Biochemist: The target is a beta-lactamase-inhibitor-like PepSY-like domain-containing protein from Pseudopedobacter sp.: MKKLILGGLIAIGTMISSSSFAQSIPAMVKASLTKTYPTVKNVHWDKESPNYEAGFKLDGKEMSILMDSKGSILETETAISNKELPASVFSYLKTKFGAAYKISETAFIVKADGTKIYEAEVKGLDYMFDNSGKFIKAQKD

The starting design is an 82-residue minibinder: DEYYSFRWLKKKVRRFLRRVAERNGGEVTERDYRELREMIEQMRDNGFDRESIKELLEDYLEVYRDDPDMQALLRRILREVQ

Modelled complex:
């Protein structure tokens, strides 16, 4: 089965070129980041059409912020340790993978509407859990 | 002065692979290969070790195990990572 064509390689290539996208980030989006996180340096930008994502470190923690073109924050992602996951997350993963699995990355996500999500990456997939630790879905990105 | 974390670069790779996989009727192209190679080279330029990059690529071989074109792309890159 062949893959879906996403409207041409030019658009995909443009989204991948980090230096080109860094120059094209709207002023309102950059200003929103600076207003919200005034001490942050070394910000990395990526376009996730139609939105923009900033990646940075704050107080030793990796964070990313997804914003629309007006600079409204849609999602805030913070890297956390595995120890910050609800116990039920480990129960779910042990049931699915057995005792010998590796969580390669863990994150806490807050959406604009206040929704909170724990994310644990196992074998290249993101396993997502609600704030109480109940499984929602697994996805490739 | 452009240091990128492994977490951030991995996120870029994941998004790229998803877009390639979702492309209808298309084959993986030489442009797709060059773009993925450049992202992997950016990881190496940022000092991330070959074992971490290899593990990432091996994880995605499993994720896309039912996609022959993606298998070929990922295996080509993996052979170049030593």

Where does it sit on the target?

Structural biologist: All the structures and effects on binding here are computed, not measured. The binder lays its first helix across the target's strands, meeting acidic residues such as D46, E53, E77 and E105. Its N-terminal loop lies by target H44, and its third helix reaches target K123, G124, L125 and K140. Each mutant is compared with the parent sequence, meaning the best design so far.

Biochemist: Should I expect W8H to leave binding intact, or change it?

Structural biologist: Change it, for the worse, by prediction. W8, in the first helix, rests against target H44, W45, D46, E53, A54 and G55. Histidine keeps only G55. The pose shifts, the binder's N-terminal loop finds new contacts, and its R7 loses a hydrogen bond to the target's T106 backbone. The smaller ring probably cannot cover this stretch of sheet, so W8 stays.

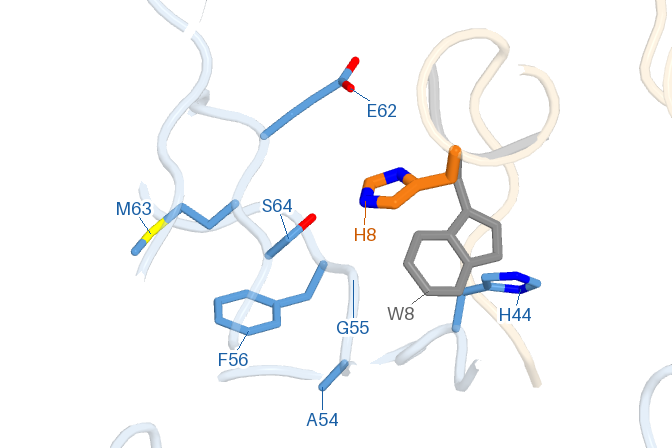
W8H, with the old side chain in gray, the new one in orange, and target residues including H44, A54 and G55 in blue. The close-ups each come from a single predicted structure, whose polar contacts are dashed; some don't hold up in repeat predictions, and the text doesn't count them.

Biochemist: Does D1E strengthen or weaken the complex?

Structural biologist: Neither, in the prediction. The pose moves, but either acid at the binder's N-terminus only grazes target N42, so the extra methylene seems to add little.

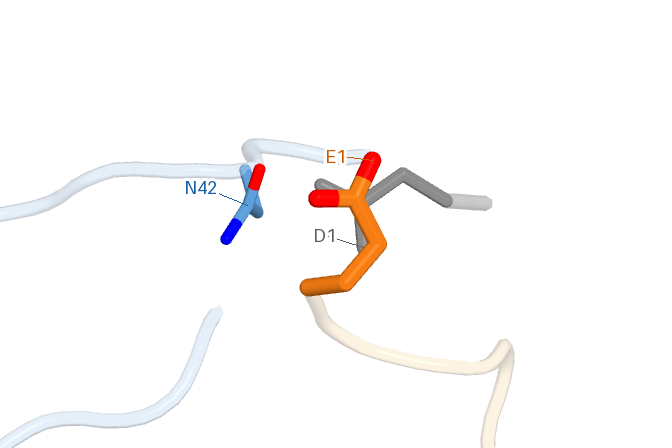
D1E beside target N42, with the old binder laid onto the new pose.

Biochemist: Should I prioritize Y4E when choosing which binders to make?

Structural biologist: No particular reason; predicted binding is about the same. Glutamate in this loop leans on target H44 as tyrosine does. In the shifted pose, binder E2 touches target N42, while binder Y3 loses its backbone hydrogen bond to H44. Position 4 apparently doesn't need a ring.

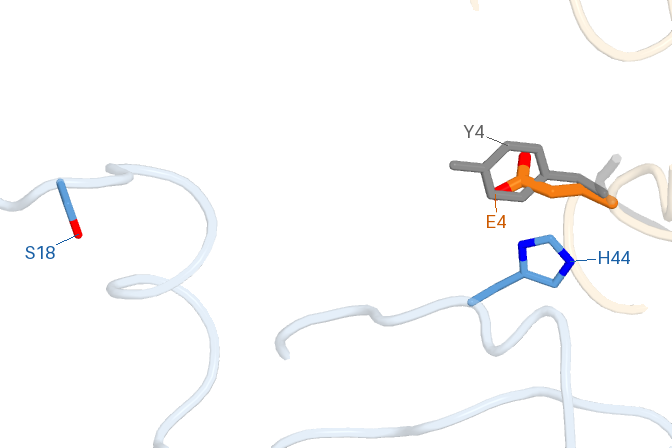
Y4E with target S18 and H44.

Biochemist: Would R15K leave binding intact?

Structural biologist: It is expected to. Although the pose shifts, lysine at this first-helix position retains arginine's salt bridges to target D46, E48 and E53. That acidic cluster seems to accept either positive group.

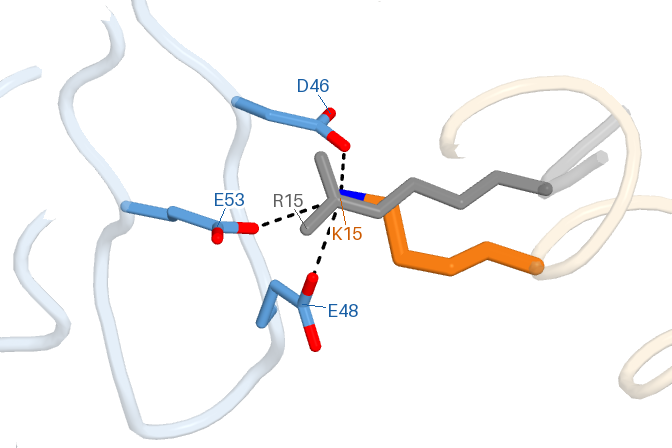
R15K with target D46, E48 and E53.

Biochemist: Does R7E strengthen or weaken the complex?

Structural biologist: It is predicted to weaken it greatly. R7, in the first helix, forms salt bridges with target E77 and E105, lies against E62 and A79, and hydrogen-bonds to the T106 backbone. The mutant cannot be placed reliably, so I can't describe its contacts. Repulsion between the new carboxylate and the target's acids is a likely cause.

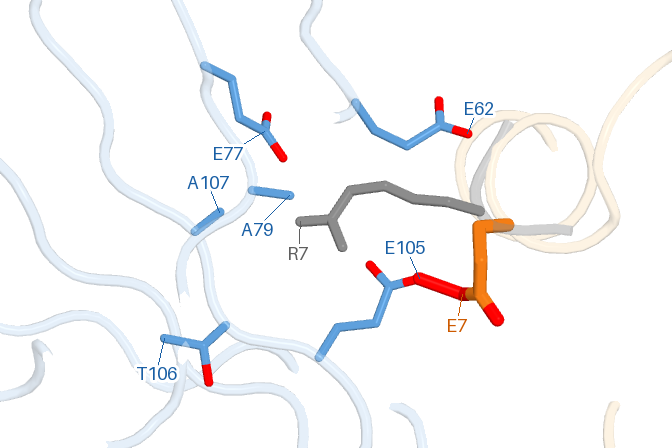
R7E with target E62, E77, A79, E105 and T106.

Biochemist: Should I prioritize Y3F?

Structural biologist: No particular reason; modelled binding hardly changes. This loop residue hydrogen-bonds to target H44 through its backbone, which phenylalanine can do without the hydroxyl. The bond survives a shift in pose.

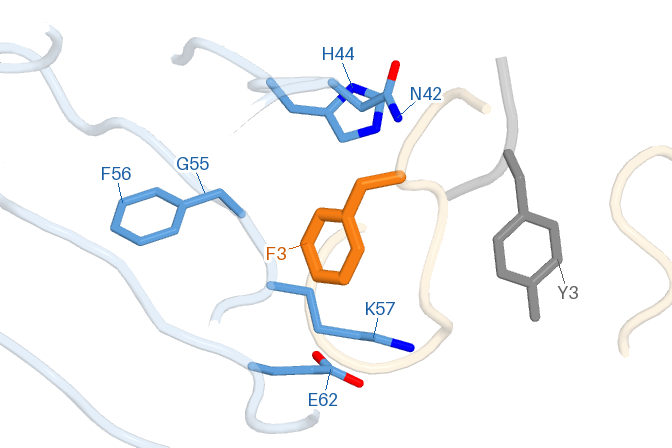
Y3F near target N42, H44 and F56, with the old binder laid onto the new pose.

Biochemist: Should I expect E35M to change binding?

Structural biologist: Expect it to stay intact. The pose shifts, but neither the acid nor the hydrophobic methionine at this second-helix position keeps a lasting contact with the target.

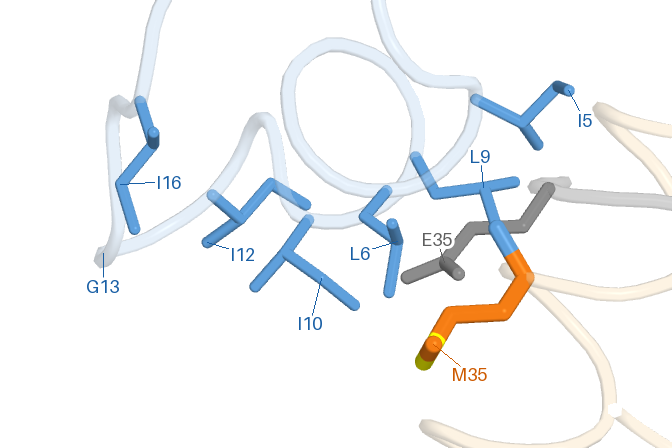
E35M with target residues including L6, L9, I12 and I16.

Biochemist: Does N24Q make the complex stronger or weaker?

Structural biologist: Neither, as computed. Neither amide in this loop engages the target consistently. The pose moves and binder R7 loses its hydrogen bond to target T106, which suggests that this bond alone is dispensable.

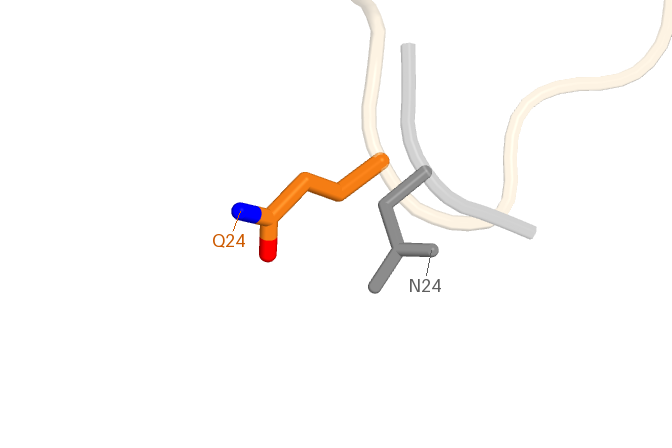
N24Q, with the old binder laid onto the new pose and no target residue close enough to draw.

Biochemist: Does R50K deserve priority?

Structural biologist: Not especially; predicted binding stays level despite a shift in pose. The mutation preserves a positive charge in the third helix, where neither side chain has a regular partner on the target.

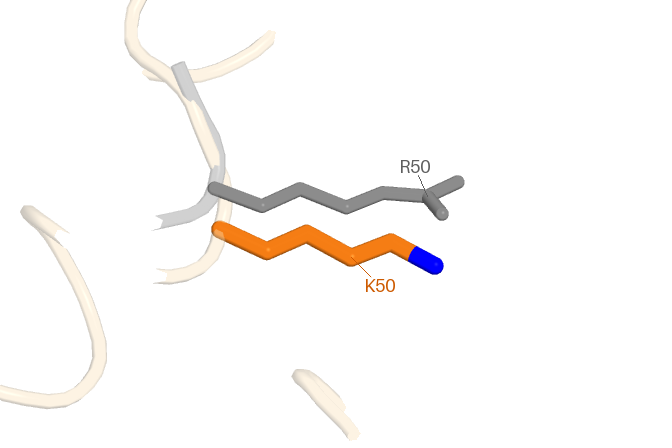
R50K, with no target residue near enough to show.

Biochemist: Will R31K leave binding intact, or change it?

Structural biologist: Leave it intact, by prediction. Again the pose moves, but neither basic residue at this second-helix position holds on to the target. The starting design remains the parent sequence.

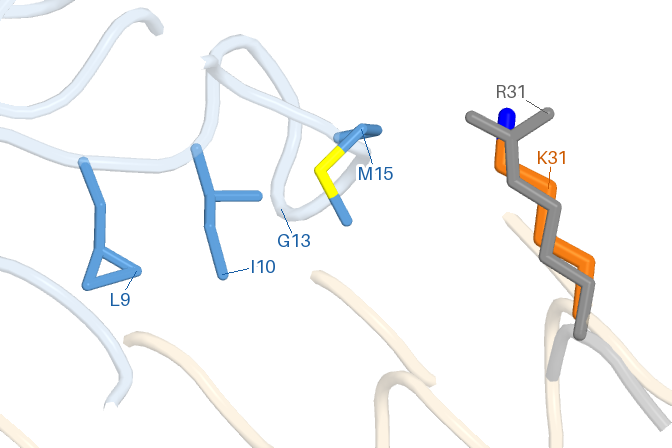
R31K with target L9, I10, G13 and M15.

Biochemist: Does R19E strengthen or weaken the complex?

Structural biologist: It strengthens the predicted complex, and this mutant becomes the parent sequence. Position 19, in the first helix, has no persistent target contact before or after. The pose shifts, though, and binder R14 gains hydrogen bonds to the backbones of target G124 and K140. An acid might ease repulsion within this very basic helix, but the contacts don't establish the cause.

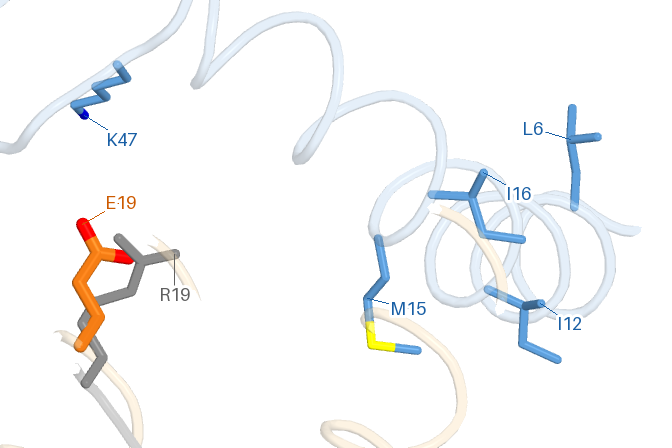
R19E with target L6, I12, M15, I16 and K47.

Biochemist: With E19 in place, should I prioritize R7F?

Structural biologist: No, deprioritize it; predicted binding falls sharply. Phenylalanine lies against target E62, E77 and A79, but cannot replace arginine's salt bridges to E77 and E105 or its hydrogen bond to T106. As the pose shifts, binder R14 trades its new backbone bonds for contact with target D141. Bulk without positive charge seems a poor match for this site.

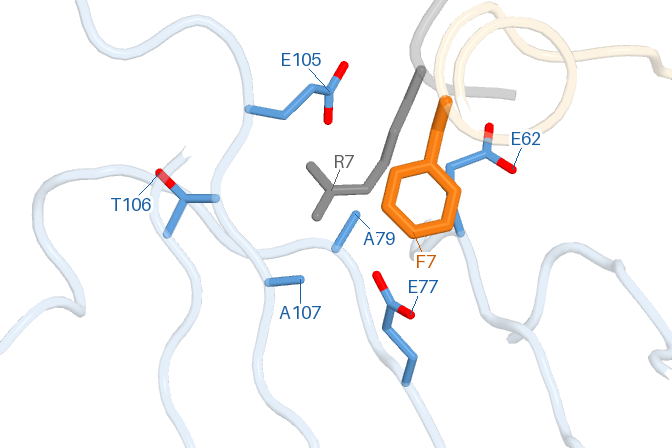
R7F with target E62, E77, A79, E105 and T106.

Biochemist: Should I expect F6M to leave binding intact?

Structural biologist: No, expect a change for the worse. Neither residue, early in the first helix, touches the target steadily, yet binder R14 loses its bonds to the target's G124 and K140 backbones. The rigid ring may support the helix better than flexible methionine, though direct contacts don't explain the result. F6 stays.

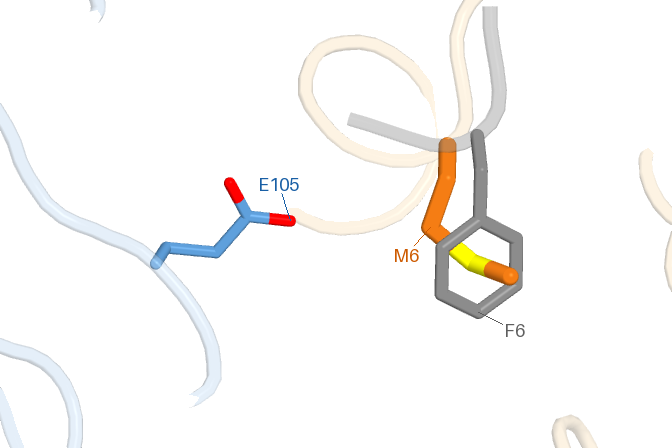
F6M with target E105.

Biochemist: Does E35R strengthen or weaken the complex?

Structural biologist: Neither, in the prediction. This second-helix position still lacks a stable target contact after the charge reversal. Binder R18 loses its salt bridge to target D141 at no evident cost.

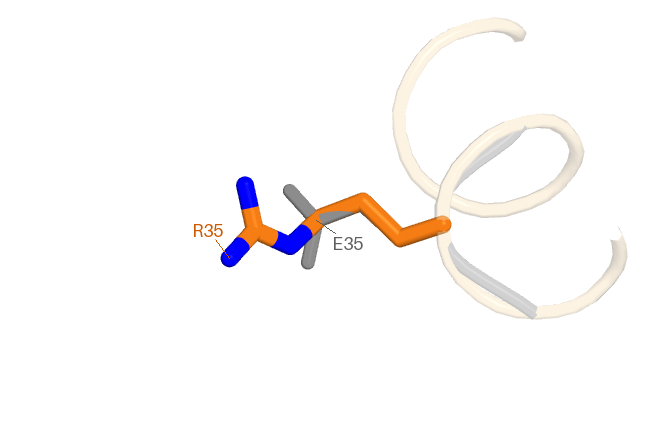
E35R, with the old binder laid onto the new pose and no target residue within drawing range.

Biochemist: Should I put E38R ahead of other mutants?

Structural biologist: No particular reason; computed binding is essentially unchanged. This is another charge reversal in the second helix, and neither side chain settles against the target.

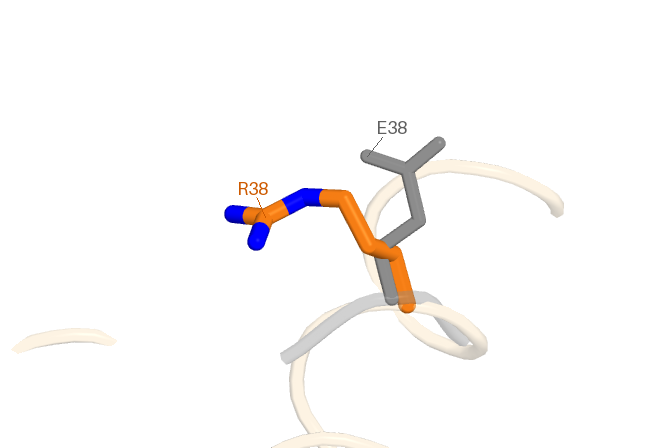
E38R, with no target residue close enough to draw.

Biochemist: Should I expect R14K to leave binding intact, or change it?

Structural biologist: Change it, for the better, by prediction, so K14 joins E19 in the parent sequence. Both side chains reach from the first helix to form salt bridges with target E121 and D126. In a shifted pose, lysine gives up the backbone bonds to target G124 and K140 and rests against D141. Its slimmer tip may fit among these acids more easily. Those backbone bonds are apparently optional, which cautions against using them to explain R19E or F6M.

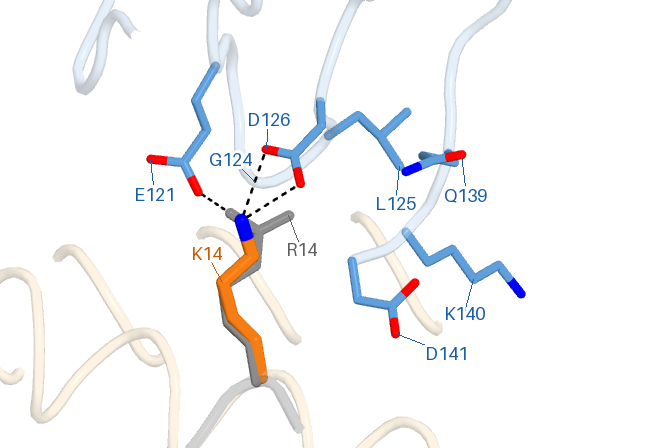
R14K with target E121, G124, D126, K140 and D141.

Biochemist: Does R18N strengthen or weaken that complex?

Structural biologist: Neither, as modelled. R18, in the first helix, forms salt bridges with target E48 and D141. With asparagine the pose shifts and the bridges go, but the amide still touches D141 and hydrogen-bonds to it. A neutral polar contact seems sufficient here. The parent sequence keeps R18.

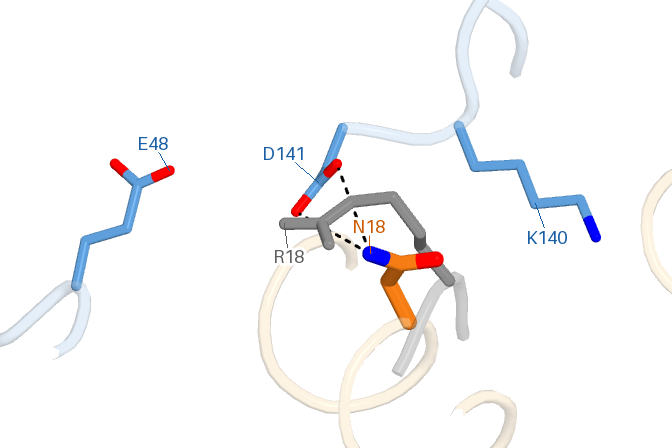
R18N with target E48, K140 and D141.

Biochemist: Should I prioritize R7F now that the parent sequence carries K14?

Structural biologist: No; predicted binding falls, though less steeply than before. The ring touches target E62, E77, A79 and now E105, but again lacks arginine's salt bridges and hydrogen bond. In the shifted pose, binder S5 settles against target E62, while binder K10 loses its packing against target E105 and binder R18 its bridge to target D141. Packing still doesn't appear to replace charge.

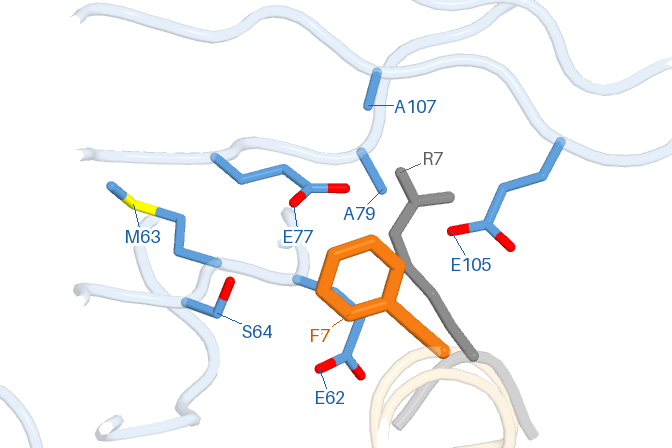
R7F with target E62, S64, E77, A79 and E105.

Biochemist: Would D69E change binding?

Structural biologist: It is predicted to leave it intact. The mutation lengthens an acid in the fourth helix, and neither version makes sustained contact with the target.

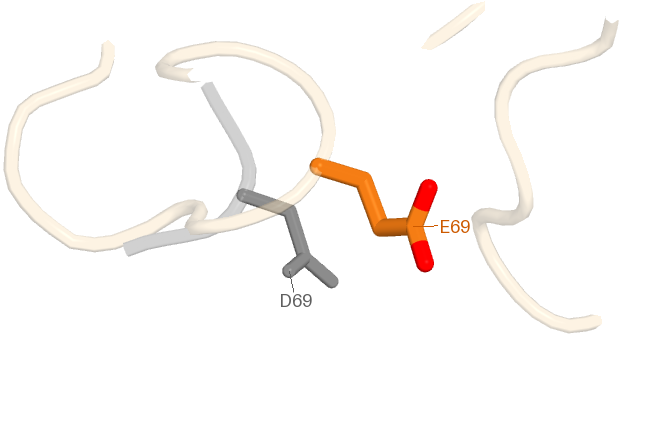
D69E, with no target residue near enough to show.

Biochemist: Which design comes out best overall?

Structural biologist: R19E+R14K, which has a confidently modelled interface and is predicted to bind far better than the start: DEYYSFRWLKKKVKRFLREVAERNGGEVTERDYRELREMIEQMRDNGFDRESIKELLEDYLEVYRDDPDMQALLRRILREVQ

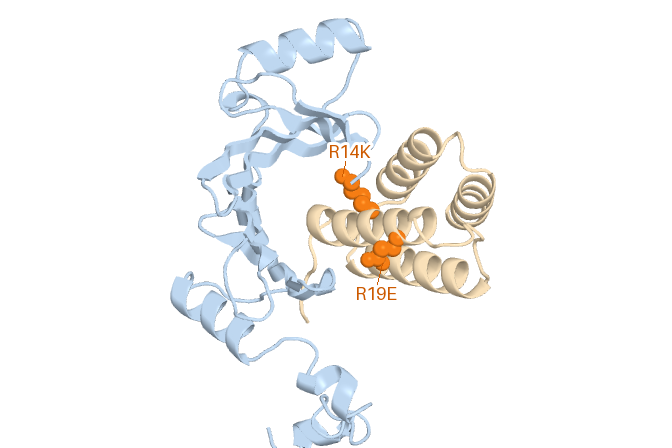
The whole final complex, with the target in pale blue, the binder in pale orange, and the R19E+R14K side chains as orange spheres.

Biochemist: So what does this target want from a binder?

Structural biologist: The predictions favor a helix that presents positive charges to the target's acidic strands, together with a broad aromatic side chain. Keep binder R7 against target E77 and E105, and binder W8 over target H44 to D46 and E53 to G55. Lysine is preferred to arginine at binder position 14, facing target E121 and D126. Either serves at 15, and 18 tolerates asparagine. Glutamate is favored over arginine at 19, apparently indirectly.

Binder K10 and K11 add salt bridges to target acids, while in the third helix E55 pairs with target K102, and V63 and Y64 rest against target K140. No mutant tests those positions.

The predictions argue against glutamate or phenylalanine at binder position 7, histidine at 8 and methionine at 6. The mutations tried in the loops and other helices make little difference, so the first helix deserves the most care, including its residues that don't steadily touch the target.